The starting design is a 116-residue nanobody modelled against a largely acidic surface of a protein from Photorhabdus luminescens subsp. laumondii TTO1.

Target sequence: MKRLILILTAMLFTANAVAGTRSDDCADINGWNVQQVIQKAEQKGIIKSDNVDISKSASILLNEFPLKHNGRIITLNDGVEGEKLSTEVIKVSLFDKSRNSTVNIIAVTLVSNIECSLTDPSVIVIP

Starting nanobody: QLQLVESGGGLVQAGGSLRLSCTASGSTGSMGWFRQGPGKEREFVAYITRLLGSTYYADSVKGRFTISRDNAKNTLYLQMNSLKSEDTAVYYCAAGGIRGSGLPVWGKGTRVTVSS

Predicted structure:
Amino acid sequence: MKRLILILTAMLFTANAVAGTRSDDCADINGWNVQQVIQKAEQKGIIKSDNVDISKSASILLNEFPLKHNGRIITLNDGVEGEKLSTEVIKVSLFDKSRNSTVNIIAVTLVSNIECSLTDPSVIVIP
Amino acid sequence: QLQLVESGGGLVQAGGSLRLSCTASGSTGSMGWFRQGPGKEREFVAYITRLLGSTYYADSVKGRFTISRDNAKNTLYLQMNSLKSEDTAVYYCAAGGIRGSGLPVWGKGTRVTVSS
């Protein structure tokens, strides 16, 4: 328990420092990725987009890690210092006006060191 | 700075067709179309992802509109068929966030008017 908490804290500090000031831009509550999470959640019947109150909603980056195949980071620009792919895990808490309550969603999306919106997210409702 | 320029808007009779284009000044992630009708808030129409080309449509346009993209030309398209008067709006192209900002980038819009 203590060691797991210390690891998570160190990872959060390290991720913020290593990712620089821009890692959170892909998790911005007003950003494209959250808009896609809302649309995906509506497609799955989790929430209606008209019922989301963004001002009472939140999004936080839980983790980001390189997308690898056989130990190598996958890139879009073949063989050069190009667009390096990574996965972001984001917790999105959407306030539902019709239920006056929050729906918590884990979203997994593919990003790069250049762009935030390479694929649509995979979403899972959590308690 | 990424810039988006829409074109192809105009006046069309109900039941008609129109094709919108949006040219981006550079590579983009996911792209989409939104619209704002008179006295209404901006609403989602459709999006398409960069890597897999997955599409999603608002219920109001499913079966009538088709979104597509040509990555070689940095161009997004919206084919609009069976147009209705309620499709009258300014249509905005949007692109997913580039690092440094996670916010959508918006075009200036193109006007579509559907007459009965």

Numbering is sequential along each chain and follows no antibody scheme. All structures are predicted, and every binding outcome is computed from their interfaces rather than measured.

Binder Arg99 forms salt bridges with target Asp25, Glu64 and Glu88, and binder Arg50 with target Glu83 and Glu115. Backbone hydrogen bonds join the nanobody to the target's Ile114–Leu118 loop. Binder Ser30, Phe34, Ala94 and Pro104 surround target Trp32, while binder Tyr47 and Tyr56 rest on the target helix bearing Gln39.

## Step 1: A94W and R99N

Together, A94W and R99N are predicted to impair binding severely. Ala94 had touched target Trp32, and Arg99 had paired with the acidic cluster. The variant cannot be placed reliably, but added bulk and lost charge are both plausible causes.

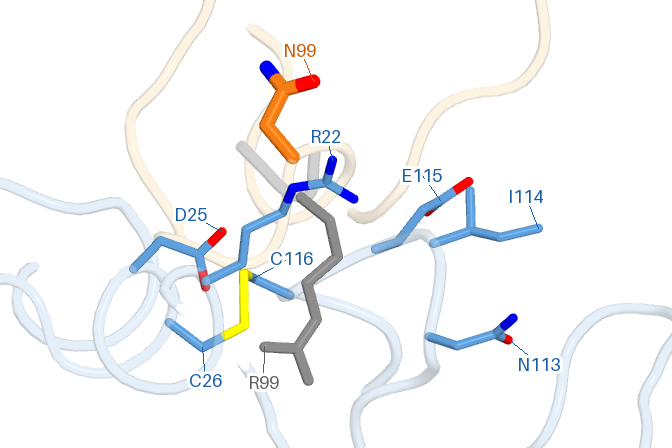
R99N overlaid on the earlier pose near target Asp25 and Ile114, with the old side chain gray, the new orange and target residues blue. Here and below, any dashes link polar atoms that lie close in one sampled model; some don't hold up in repeat predictions, and the text doesn't count them.

## Step 2: L103Y and P104M

With L103Y and P104M, computed binding is essentially unchanged. Tyr103 still meets target Asn30, and Met104 keeps target Trp32 while trading Gly31 for Gln35. Binder Gly102 loses a backbone hydrogen bond and binder Arg50 gains a bond elsewhere, which may balance out.

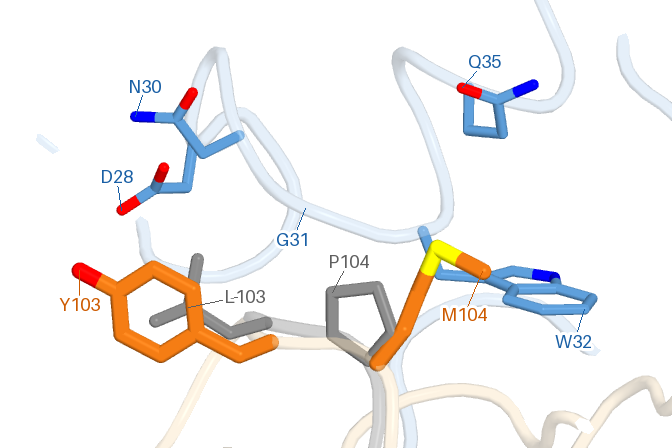
L103Y and P104M beside target Asn30, Trp32 and Gln35.

## Step 3: M31N, G102D and L103K

M31N, G102D and L103K leave predicted binding about level. Binder position 31 stays marginal, while 102 and 103 lose steady contact with target Trp32 and Asn30 as the pose shifts. The contacts do not explain why this is tolerated.

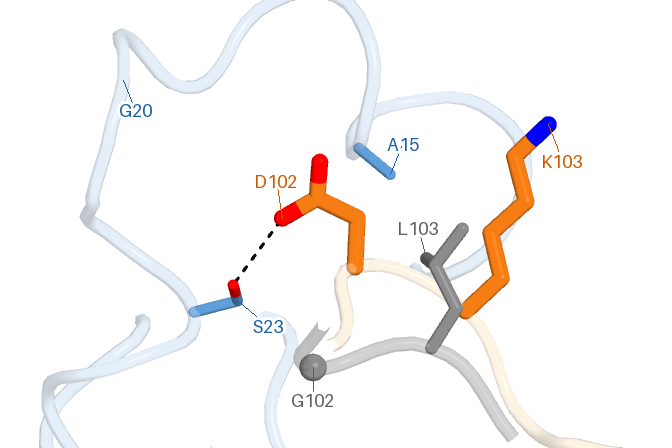
G102D and L103K near target Ala15, Gly20 and Ser23, with the old binder overlaid on the new pose.

## Step 4: Y47S and T49R

Computed binding goes down with Y47S and T49R. Tyr47 had covered target Gln36, Gln39 and Asp120, and Thr49 had met target Thr119 and Asp120. No dependable pose emerges, so lost packing or crowding by arginine remains conjecture.

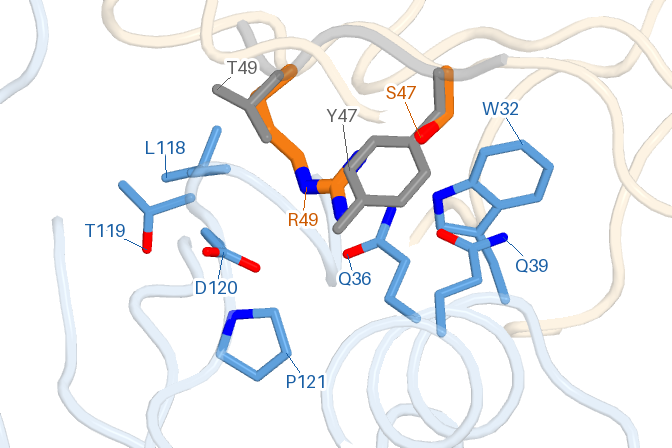
Y47S and T49R near target Gln36, Gln39, Thr119 and Asp120.

## Step 5: G29Q, R50N and G100D

G29Q, R50N and G100D bring a predicted loss. Asn50 lacks the salt bridges to target Glu83 and Glu115, and the glycines' backbone bonds to target Glu115 and Asp25 disappear. A more negative binder probably suits this acidic surface less well.

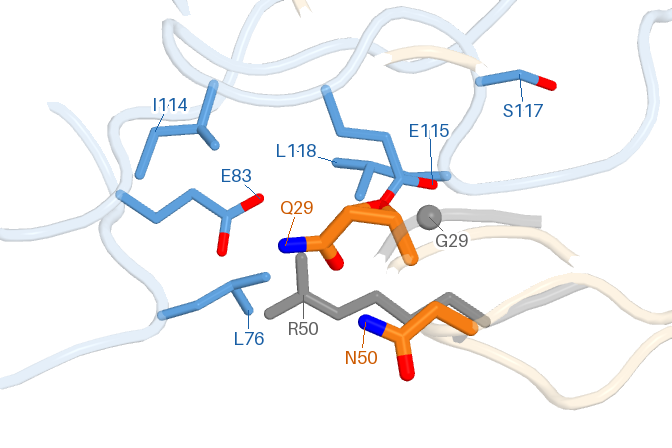
G29Q and R50N beside target Glu83, Glu115 and Leu118.

## Step 6: S30R, A95L and R99N

A large predicted loss follows S30R, A95L and R99N. Ser30 had hydrogen-bonded to target Gln36 and Ser117, whereas Ala95 only grazed target Trp32. Both variants carrying R99N lack a reliable pose, which suggests, without isolating it, that the arginine is an anchor.

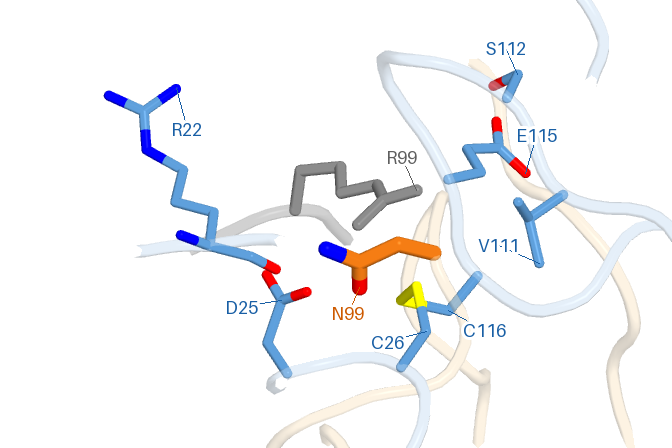
R99N overlaid on the earlier pose near target Asp25, Cys26 and Ser112.

## Step 7: T49N, R50K and G96I

T49N, R50K and G96I are predicted to impair binding. Asn49 bonds to the backbone of target Leu118, and Ile96 reaches target Trp32. Lys50 keeps the salt bridges but loses arginine's packing and backbone bond with target Leu118, and binder Ser30 also loses contacts. Preserving charge alone therefore seems insufficient.

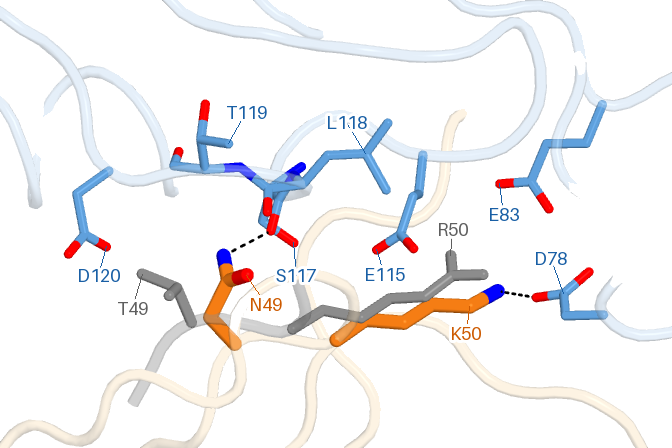
T49N and R50K among target Asp78, Glu83, Glu115 and Leu118.

## Step 8: G29R, G96D and P104F

G29R, G96D and P104F give a large predicted gain, and all three are carried forward. Arg29 lies against target Glu115, replacing a backbone bond, and Phe104 retains proline's contacts with target Gly31 and Trp32. Where Gly96 made little contact, Asp96 packs against target Trp32 and hydrogen-bonds to the backbone of target Cys116 and Ser117. These bonds may outweigh repulsion from nearby target Glu115, although the substitutions cannot be credited separately.

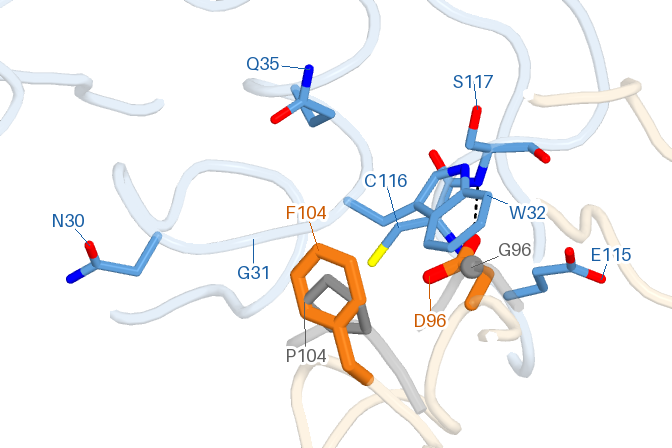
G96D and P104F beside target Gly31, Trp32, Cys116 and Ser117.

## Step 9: S30H, G32Y and I98L

Against the new best design so far, S30H, G32Y and I98L send computed binding sharply down. Ser30 had fitted against target Trp32, Glu115 and Ser117, while binder Gly32 and Ile98 made only glancing contact. The pose is uncertain, perhaps because the new rings lack room.

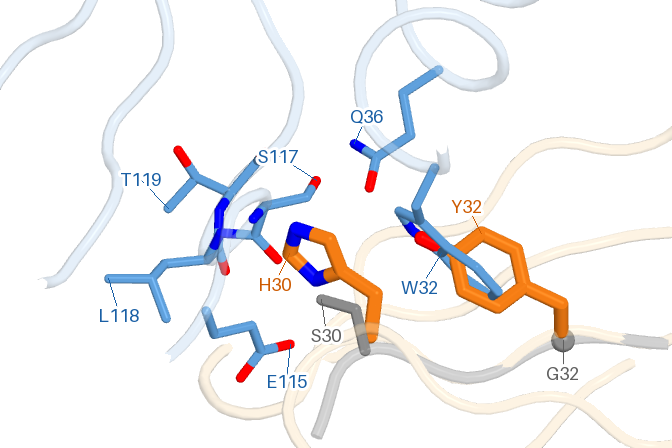
S30H and G32Y overlaid on the earlier pose near target Trp32 and Ser117.

## Step 10: L51H and L103N

L51H and L103N are predicted to impair binding greatly. His51 loses leucine's packing and backbone bond with target Leu118, and neighbouring binder Arg50 loses its salt bridges to target Glu83 and Glu115. Asn103 merely brushes the target's Asp28–Gly31 loop, where leucine had packed. Nonpolar contact may matter at either site.

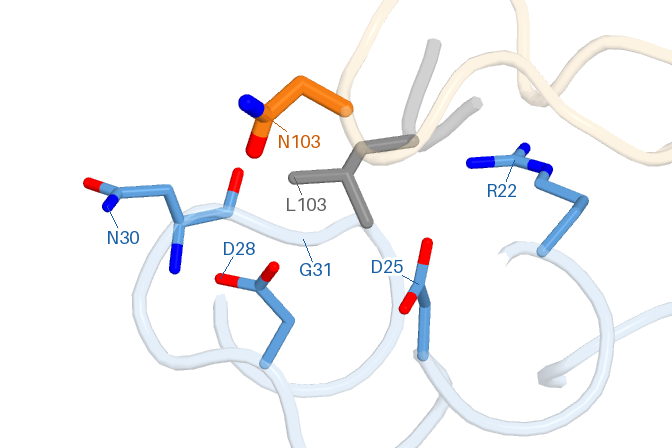
L103N near target Asp25, Asp28, Asn30 and Gly31.

## Step 11: R29G and S30A

Computed binding drops steeply with R29G and S30A. Gly29 gives up the packing on target Glu115. Ala30 still touches target Trp32 but has no hydroxyl to offer the backbone of target Ser117. Either loss could contribute.

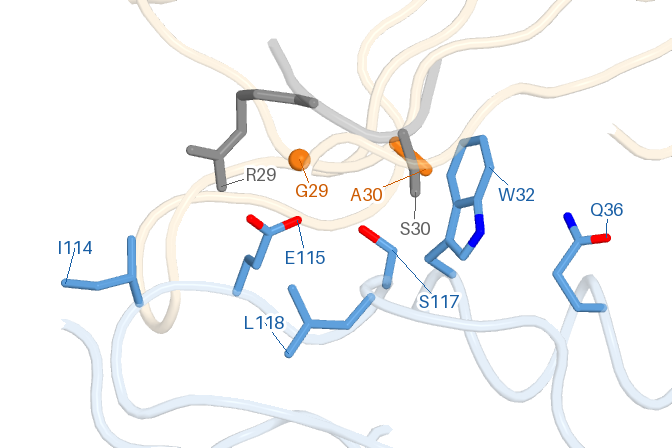
R29G and S30A beside target Trp32, Glu115 and Ser117.

## Step 12: S30Y and F104V

S30Y and F104V produce a large predicted loss. Both original residues lay against target Trp32, and the variant has no trustworthy placement. Tyrosine probably overfills the serine's space, while valine may cover the tryptophan less well.

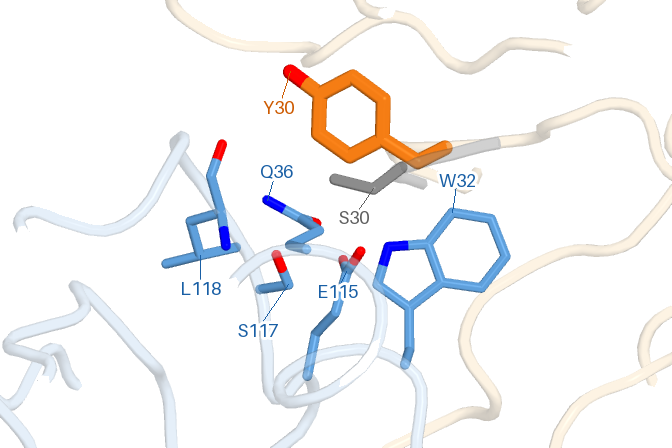
S30Y overlaid on the earlier pose near target Trp32, Gln36 and Ser117.

## Step 13: Y47T and L52N

Computed binding goes up with Y47T and L52N, and both join the best design so far. Thr47 gives up target Gln39 but reaches Trp32 and hydrogen-bonds to Gln36. Asn52 keeps contact with target Thr119 and bonds to target Asp120, as binder Ser54 now does too. Short polar side chains appear to suit these partners.

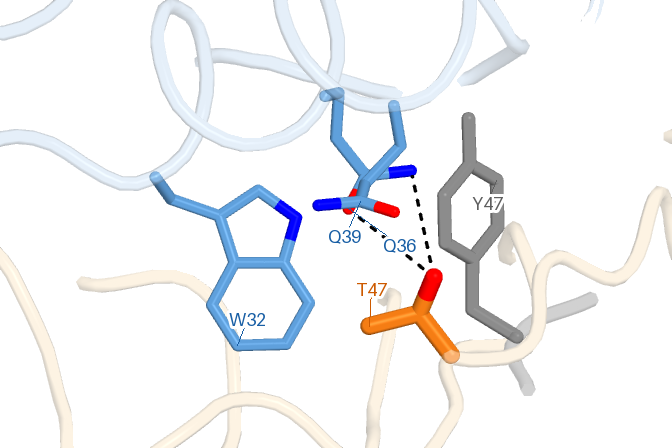
Y47T beside target Trp32, Gln36 and Gln39.

## Step 14: S30A and L51I

S30A and L51I yield a predicted loss. Ala30 lacks serine's side-chain bonds to target Glu115 and Ser117, whereas Ile51 preserves leucine's contacts and adds target Thr119. The missing hydroxyl is a likely cause, though binder Arg50 also loses a salt bridge to target Asp78.

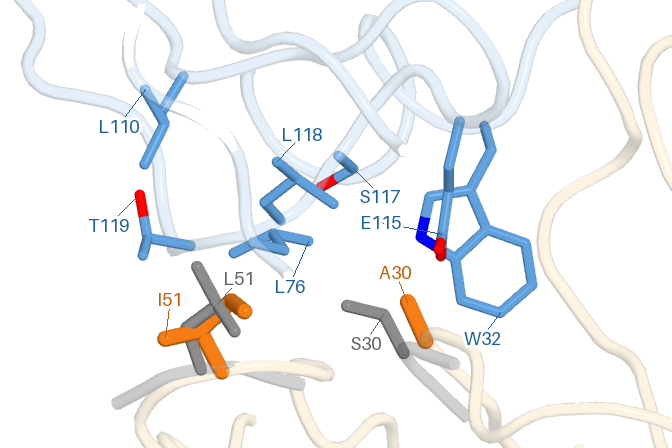
S30A and L51I among target Trp32, Leu76, Glu115 and Leu118.

## Step 15: L51I, Y56H and L103T

With L51I, Y56H and L103T, computed binding goes down. Ile51 again adds target Thr119, His56 bonds to target Gln43 instead of Asp120, and Thr103 loses target Asp25 and Asn30. Binder Asn52 also loses its bond to target Asp120, so a weakened polar network may contribute.

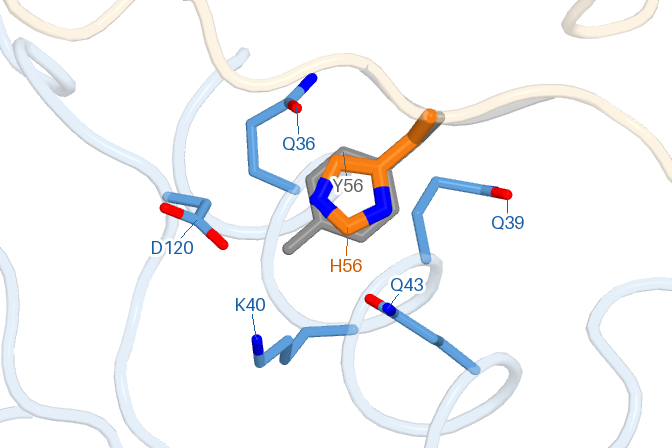
Y56H near target Gln39, Lys40, Gln43 and Asp120.

## Step 16: R29G, L103Y and F104M

R29G, L103Y and F104M are predicted to impair binding markedly. Gly29 loses the bond to target Ile114, Tyr103 retains only target Asp28, and Met104 only target Trp32. The pose shifts as well. Tyr103 and Met104 were tolerated in step 2, which casts suspicion on R29G, although that comparison involved a different design.

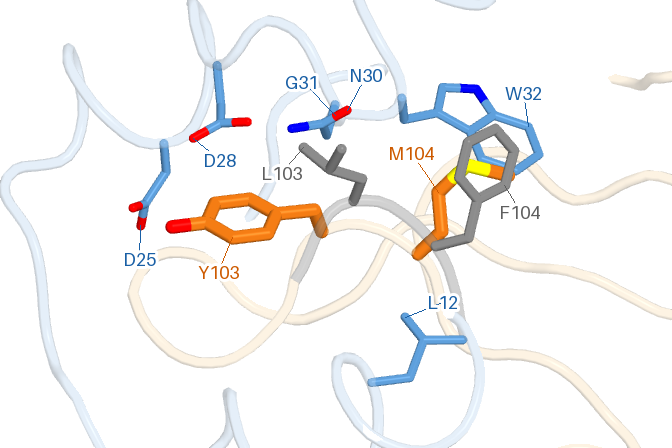
L103Y and F104M near target Asp28 and Trp32, with the old binder overlaid on the new pose.

## Step 17: S30P and Y56P

A predicted loss accompanies S30P and Y56P. Pro30 loses serine's steady contacts, and Pro56 scarcely reaches the target helix that tyrosine covered. Proline offers neither a hydroxyl nor a backbone hydrogen-bond donor, and may also distort the binder locally.

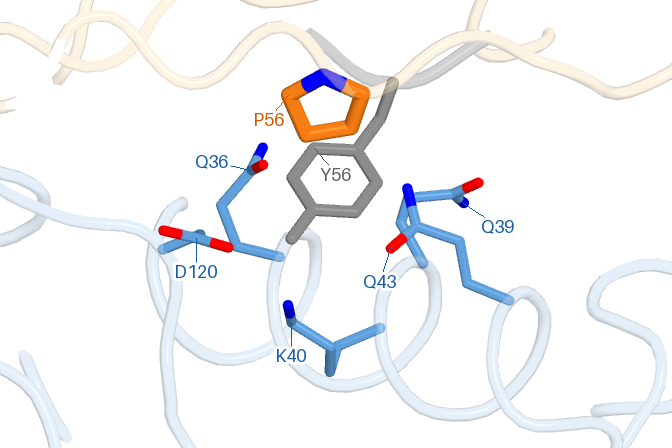
Y56P near target Gln39, Lys40, Gln43 and Asp120.

## The resulting design

The best design overall comes from step 13. It carries G29R, Y47T, L52N, G96D and P104F, with a confidently modelled interface and a large predicted gain over the start.

Final sequence: QLQLVESGGGLVQAGGSLRLSCTASGSTRSMGWFRQGPGKEREFVATITRLNGSTYYADSVKGRFTISRDNAKNTLYLQMNSLKSEDTAVYYCAADGIRGSGLFVWGKGTRVTVSS

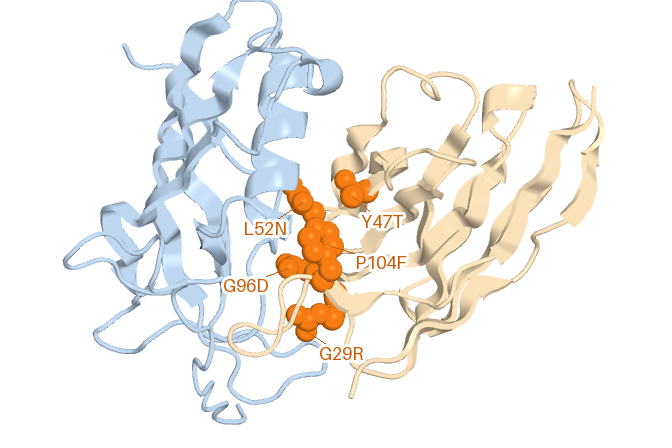
The final complex, with the target pale blue, the binder pale orange and side chains that differ from the start as orange spheres.

The predictions favor arginines at binder positions 50 and 99 to pair with the target's acidic clusters, and another at 29 against target Glu115. They also favor hydrogen bonds from compact Ser30 and Asp96 to the target's Glu115–Ser117 segment. Nonpolar packing comes from binder Leu51 against target Leu76 and Leu118, and from binder Leu103 and Phe104 around target Gly31 and Trp32. Polar side chains complete the interface, with binder Thr47 addressing target Gln36, and binder Asn52, Ser54 and Tyr56 addressing target Asp120.

Because substitutions were always combined, individual preferences remain inferences. Within that limit, the predictions favor designs that avoid enlarging Ser30 or removing its hydroxyl, replacing the interface arginines, making Leu51 polar, or giving up Tyr56.